# Designing a minibinder for a Streptomyces repeat protein

The target is a tetratricopeptide repeat protein from Streptomyces, possibly a single domain of it. The site is a largely helical surface, bordered by loops, that mixes hydrophobic and charged side chains. Our binder has 67 residues and meets it with two helices.

Target sequence: MRGRRPRRGPRERAGNAPHSGGRPQRTDLRLNAQGRHPEAEALAREALAAHRELDRFTVVLRLGLARSLNGQSRHEEALAEAERTDELHRGLPEEQRGPETGAIQLATATALLGLDRSTEARTHAETAHAACRAAFGPAHHRTSEARELLDRMQGA

Starting binder: QKKNKEDEDEELAEMMLDDFFIDYAANLGANSADDSASPSDSSFNLLRDMKEFKKFLKKVLKKRRKK

All structures and binding outcomes here are computed, not measured. Mutations are always in the binder, and each design is built on, and compared with, the best design so far.

## 1. I22E and R64M

What do I22E and R64M do to the interaction with the target?

Prediction: They tighten it, and both are carried forward.

In the binder's first helix, Ile22 lies against target Arg30 and His141; glutamate gives up the former but hydrogen-bonds to the histidine. In the second helix, Met64 trades arginine's salt bridge with target Glu46 for packing against Ala42, Leu43 and Glu46. Each plausibly suits its surroundings, though neither is tested alone.

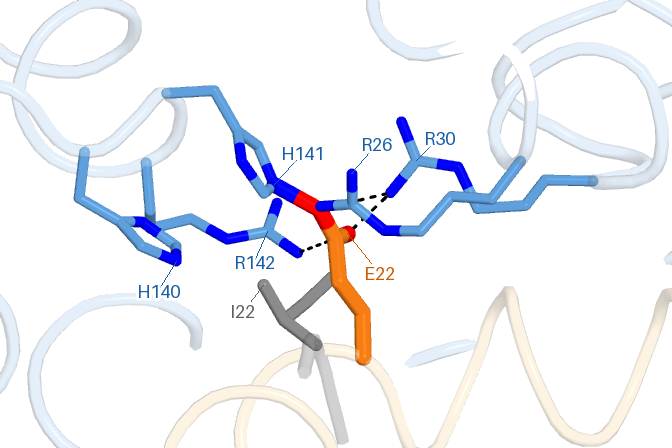
I22E near target Arg30, His140 and His141, with the old side chain gray, the new one orange and target residues blue. Here and below, any dashes link polar atoms that lie close in one sampled model; a bond that most other predictions lack is treated as absent in the text.

## 2. S43F and M50Y

Do S43F and M50Y disrupt association with the target?

Prediction: No, association is strongly promoted, so both stay.

Neither new ring in the second helix holds a steady target contact, and the old Met50 only grazed target Phe57. Elsewhere, binder Met16, Tyr24 and Leu57 gain packing on target Ala40, Arg56 and Leu43, respectively. The effect may be indirect, since the mutated residues' contacts do not explain it.

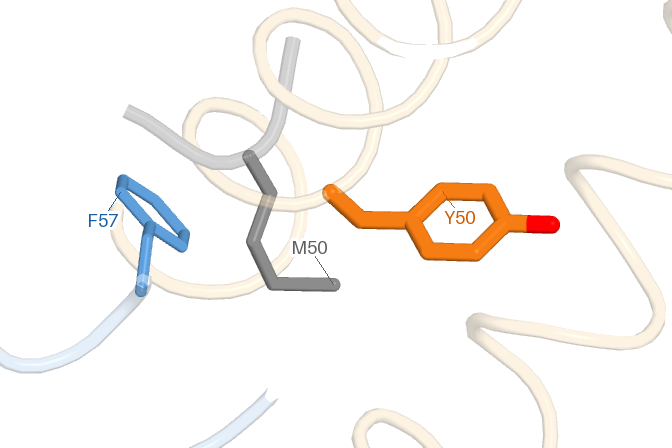
M50Y and target Phe57.

## 3. E22D and Y24F

Do E22D and Y24F undermine the best design so far?

Prediction: Yes, severely, and both are dropped.

Binder Tyr24 rests against target Arg56, Gly98, Pro99 and Glu100, hydrogen-bonding to the last. Phenylalanine lacks the hydroxyl and keeps none of these contacts. Asp22 engages target Phe136, His140 and His141 more than Glu22 now does, but the binder shifts and its Asp23 loses a salt bridge to target Arg142. The missing polar group at 24 is a plausible cause.

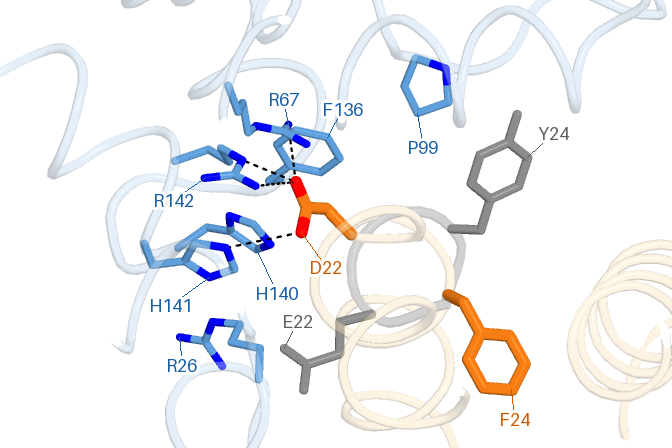
E22D and Y24F, with target Pro99, Phe136, His140, His141 and Arg142.

## 4. N27L and V60R

What is the call on N27L and V60R: keep, cut or indifferent?

Prediction: Indifferent; binding is about flat, and neither is adopted.

Leu27 retains target Pro99 but loses asparagine's contact with Phe136 and hydrogen bond to the Ala135 backbone. Arg60 exchanges valine's packing on target Leu43 and Ala47 for a salt bridge with Glu46. The binder repositions, and gains may offset losses.

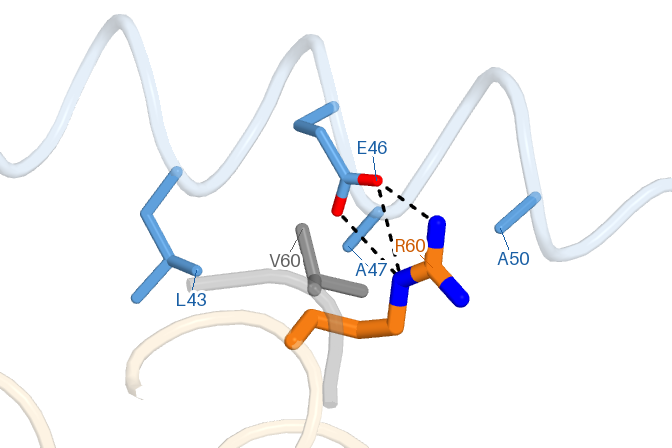
V60R beside target Leu43, Glu46, Ala47 and Ala50.

## 5. D19H, E22Q and F56V

Where do D19H, E22Q and F56V belong: stronger binder, weaker binder or no change?

Prediction: A much weaker binder, so none is kept.

Binder Asp19 pairs with target Arg67 and Arg142. Histidine lacks that negative charge and, in a shifted pose, lies by target Leu31, Ala40 and Leu43. Gln22 moves to target Arg30, while Val56 touches Phe57 in place of the ring's contacts with Ala47, Ala50 and His51. Lost charge and lost bulk could both matter.

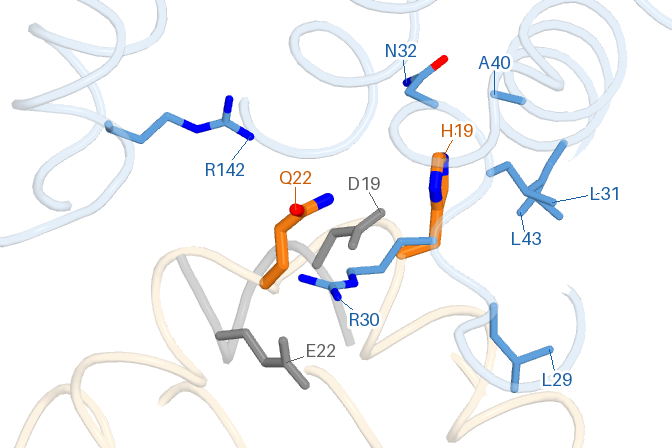
D19H and E22Q near target Arg30, Leu31, Ala40 and Leu43, with the old binder laid onto the new pose.

## 6. Y24T and V60L

How do Y24T and V60L affect the interaction?

Prediction: They loosen it greatly and are discarded.

Thr24 hydrogen-bonds to target Arg56 and Glu100 but loses tyrosine's packing on the Gly98–Pro99 loop. Leu60, though larger than valine, loses target Leu43, and the binder moves. Hydrogen bonds at 24 do not rescue this pair.

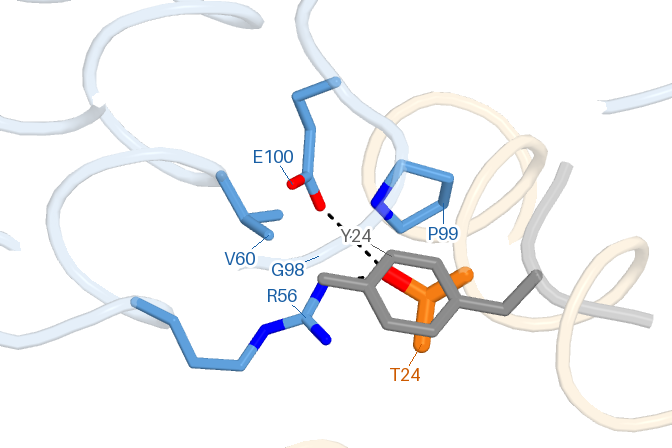
Y24T with target Arg56, Gly98, Pro99 and Glu100.

## 7. D18T and F53L

Do D18T and F53L disrupt association?

Prediction: Yes, association is disrupted, and we keep the previous best.

Thr18 reaches target Arg30, where aspartate had no stable contact. Leu53 touches target Phe57 just as phenylalanine did. The contacts show no obvious loss, though leucine may pack less well against a ring.

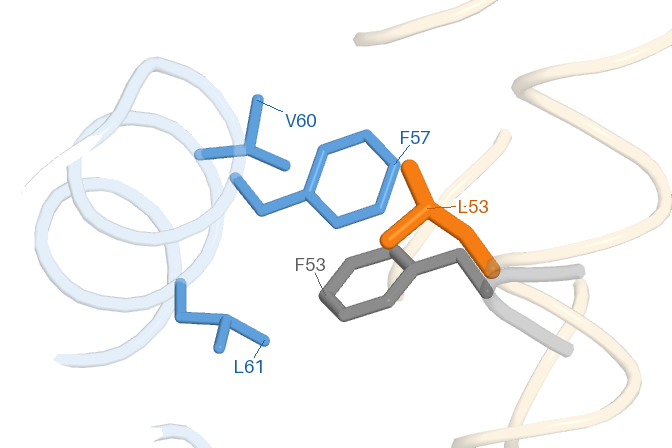
F53L near target Phe57, Val60 and Leu61.

## 8. D19V and Y24D

Do D19V and Y24D undercut what the best design so far does well?

Prediction: Yes, by a wide margin; both are rejected.

Val19 cannot form aspartate's salt bridges to target Arg67 and Arg142. Asp24 gains one with target Arg56 but puts its negative charge near Glu100, tyrosine's former hydrogen-bond partner. The pose changes, plausibly through lost attraction and added repulsion.

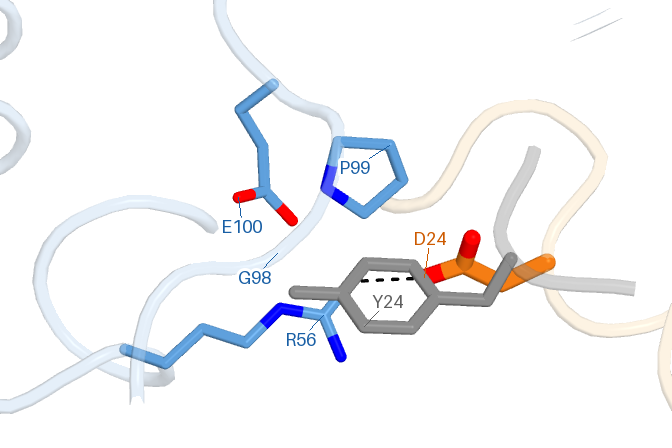
Y24D with target Arg56, Pro99 and Glu100.

## 9. D19N and F43L

Should we keep D19N and F43L, cut them, or be indifferent?

Prediction: Cut; binding worsens.

Asparagine is nearly aspartate's shape but neutral: Asn19 still touches target Arg142, yet the salt bridges to it and Arg67 vanish. Binder position 43 has no lasting target contact either way. This points to the charge at 19, although an indirect effect of F43L remains possible.

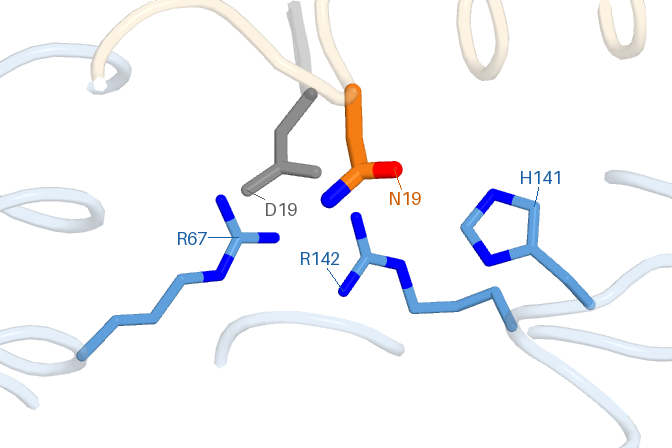
D19N beside target Arg67 and Arg142.

## 10. D18T and F53Y

Do D18T and F53Y give a stronger binder, a weaker one or no change?

Prediction: A stronger binder, now the best design so far.

Thr18, unlike aspartate, packs against target Leu29 and Arg30 and hydrogen-bonds to the Leu29 backbone. Tyr53 preserves the contact with target Phe57 and adds a hydrogen bond to Arg56. Design 7 differs only at position 53, so tyrosine is favored over leucine there; threonine's own share is unknown.

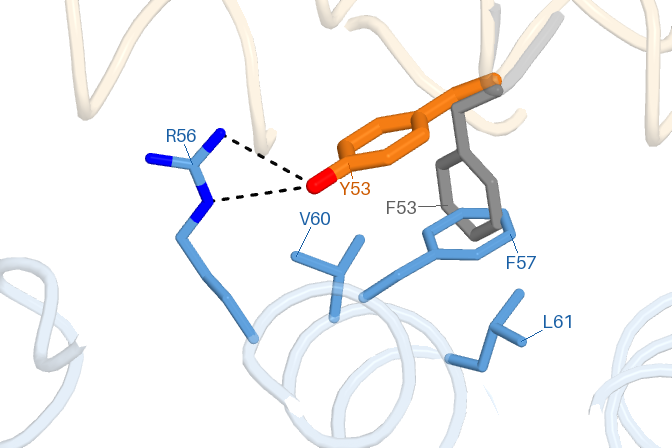
F53Y with target Arg56 and Phe57.

## 11. D19V and F56Y

What do D19V and F56Y do to the interaction?

Prediction: They loosen it, so neither stays.

Val19 forfeits salt bridges to target Arg30, Arg67 and Arg142. Tyr56 gains a hydrogen bond to the target's Ala47 backbone but loses phenylalanine's packing on Ala50 and His51. Once again, removing the charge at 19 accompanies a setback.

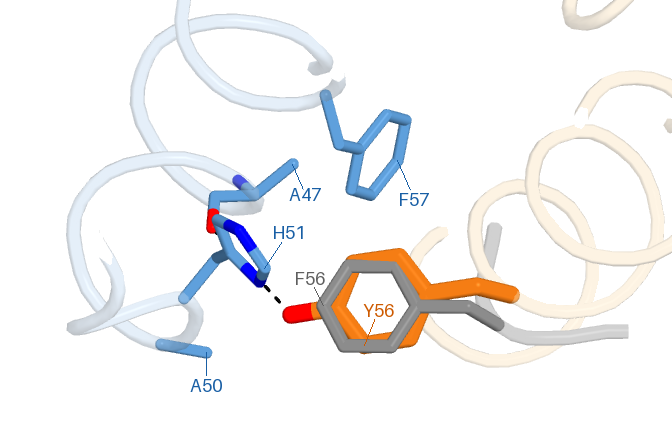
F56Y among target Ala47, Ala50, His51 and Phe57.

## 12. M16F, F21L and G29R

Do M16F, F21L and G29R disrupt association?

Prediction: No, association is promoted, and all three are carried forward.

Binder Met16 touches target Leu43 and Ala44. Phenylalanine keeps these and extends to Leu31, Ala40, Leu61 and Gly64, a hydrophobic patch whose small residues leave room for a ring. Binder Met15 also gains a backbone hydrogen bond with target Leu31. Positions 21 and 29 stay out of steady contact, making Phe16 the likeliest contributor, though it is not isolated.

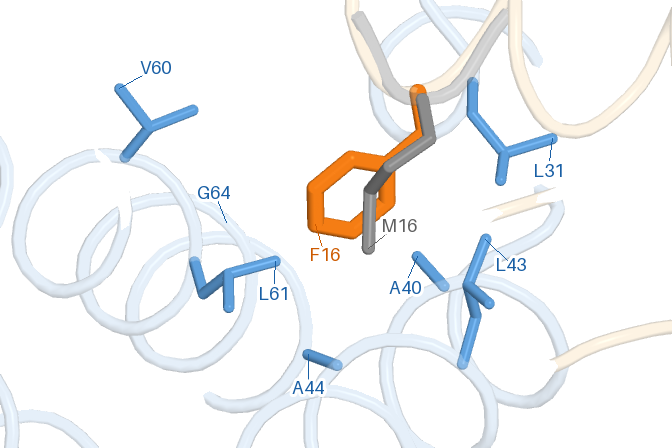
M16F among target Leu31, Ala40, Leu43, Ala44, Leu61 and Gly64.

## 13. L12T and K63E

Do L12T and K63E undermine the best design so far?

Prediction: No, the design keeps pace, but does not replace it.

The smaller Thr12 only brushes target Leu31, on which leucine packed. Binder position 63 has no firm contact with either charge. Both positions seem peripheral.

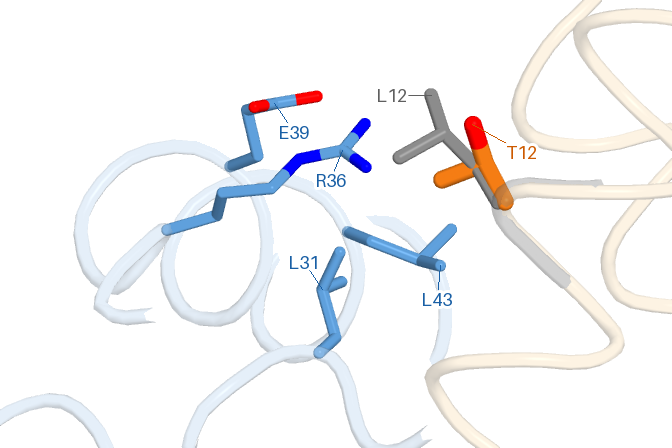
L12T near target Leu31, Arg36 and Leu43.

## 14. M15Y and D23T

Are M15Y and D23T a keep, a cut or a matter of indifference?

Prediction: Cut; binding worsens sharply.

Binder Met15 packs on target Leu31 and Gln34, with a backbone hydrogen bond to Leu31. In a displaced pose, Tyr15 sits instead by target Ala40, Arg67 and Ser68. Thr23 keeps target Phe136 but loses aspartate's salt bridge with Arg142. Either added bulk or lost charge could unseat the helix.

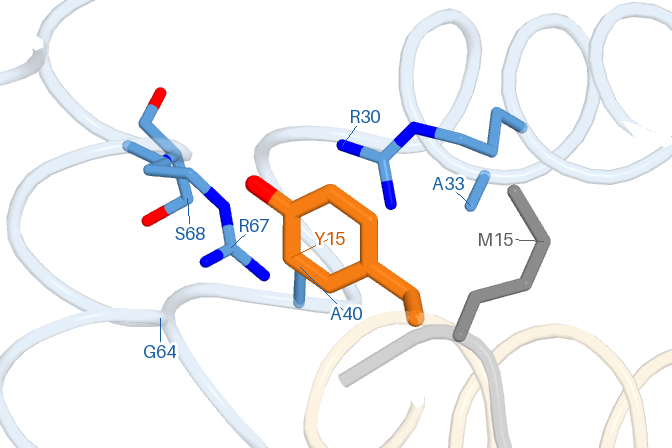
M15Y with target Ala40, Arg67 and Ser68, the old binder laid onto the new pose.

## 15. D9N and Y24N

Which bin takes D9N and Y24N: stronger, weaker or no change?

Prediction: Essentially no change; neither is adopted.

Binder position 9 makes no steady contact before or after. Asn24 loses target Gly98 and Glu100 but stays on Pro99 and hydrogen-bonds to Arg56. Tyrosine is therefore replaceable. A neutral polar group that still packs on the proline may suffice, a combination that phenylalanine, threonine and aspartate each missed.

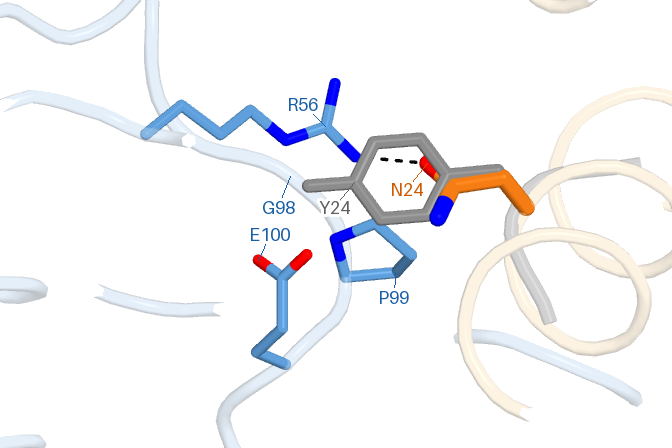
Y24N with target Arg56, Pro99 and Glu100.

## 16. L12I and Y53T

What happens to the interaction with L12I and Y53T?

Prediction: It loosens, and both are dropped.

Ile12 keeps only a glancing contact with target Leu31. Thr53 still touches target Phe57 but loses tyrosine's hydrogen bond to Arg56, probably being too short. Since design 13 tolerates a similar loss at 12, position 53 is the likelier cause.

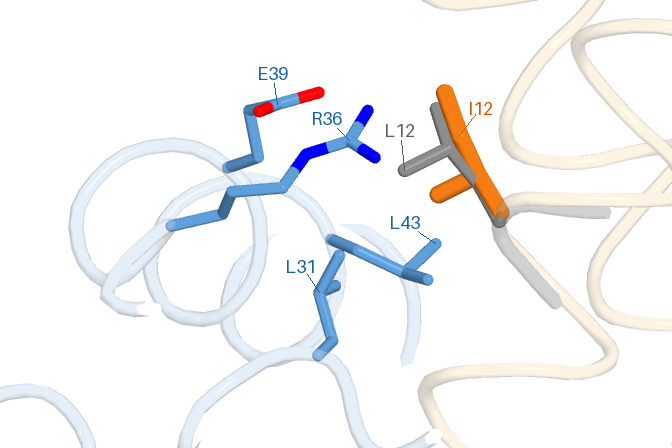
L12I near target Leu31, Arg36, Glu39 and Leu43.

## 17. A30N and V60A

Is association disrupted by A30N and V60A?

Prediction: No, it is about unaffected, and the best design so far stands.

Where alanine skimmed target Ala135, Asn30 hydrogen-bonds to the Ala134 and Ala135 backbone and packs on Phe136. Ala60 retains target Glu46 but loses valine's reach to Leu43 and Ala47. These changes may cancel, or both may matter little.

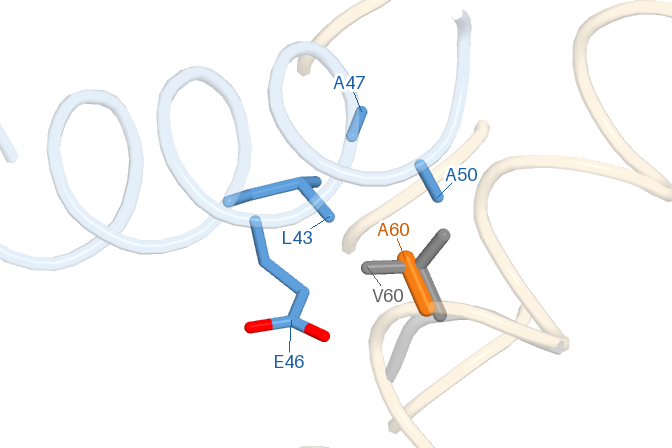
V60A beside target Leu43, Glu46 and Ala47.

## 18. M15A and N27A

Do M15A and N27A undermine the best design so far?

Prediction: No, the design holds level, and neither is adopted.

Ala15 loses target Gln34 but preserves the packing and backbone hydrogen bond with Leu31, a bond that needs no long side chain. Ala27 stays against target Pro99 and Phe136 without asparagine's hydrogen bond to Ala135. Small residues appear adequate at both positions.

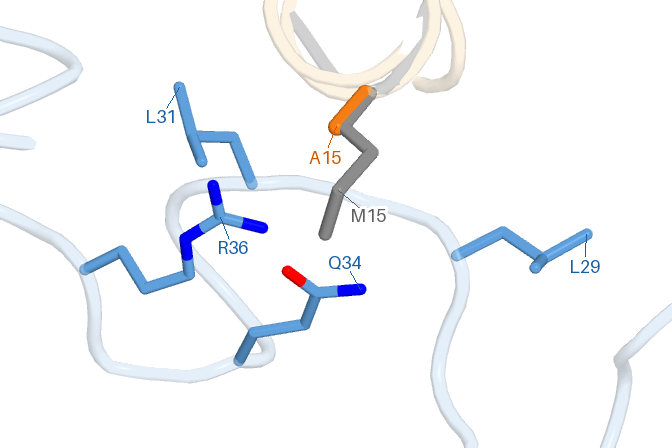
M15A near target Leu31 and Gln34.

## What the target wants

Design 12 is the overall best, with a confidently modelled interface and predicted binding far better than the start. It carries M16F, D18T, F21L, I22E, G29R, S43F, M50Y, F53Y and R64M.

Final binder: QKKNKEDEDEELAEMFLTDFLEDYAANLRANSADDSASPSDSFFNLLRDYKEYKKFLKKVLKKMRKK

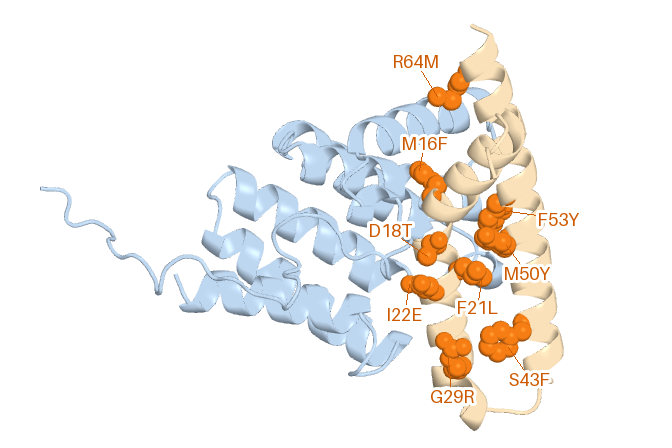
The final complex, with the target pale blue, the binder pale orange and side chains that differ from the start as orange spheres.

Because mutations come in groups, advice on single positions is inferred. In the binder's first helix, the predictions favor a large hydrophobic ring at 16 for the patch around target Leu31 and Leu43, and aspartates at 19 and 23 facing target Arg67 and Arg142. Position 24 suits tyrosine or asparagine against target Pro99. Binder Thr18 and Glu22 add hydrogen bonds to the target's loops.

In the second helix, they favor tyrosine at 53 to span target Phe57 and Arg56. Binder Phe56 and Met64 extend the packing from target His51 to Ala42. Binder Phe43 and Tyr50 are worth retaining despite their unexplained benefit, while positions 27 and 60 allow some variety.

The predictions argue against neutralizing 19 or 23, placing negative charge near target Glu100, adding bulk at 15, or trading the rings at 53 and 56 for smaller side chains.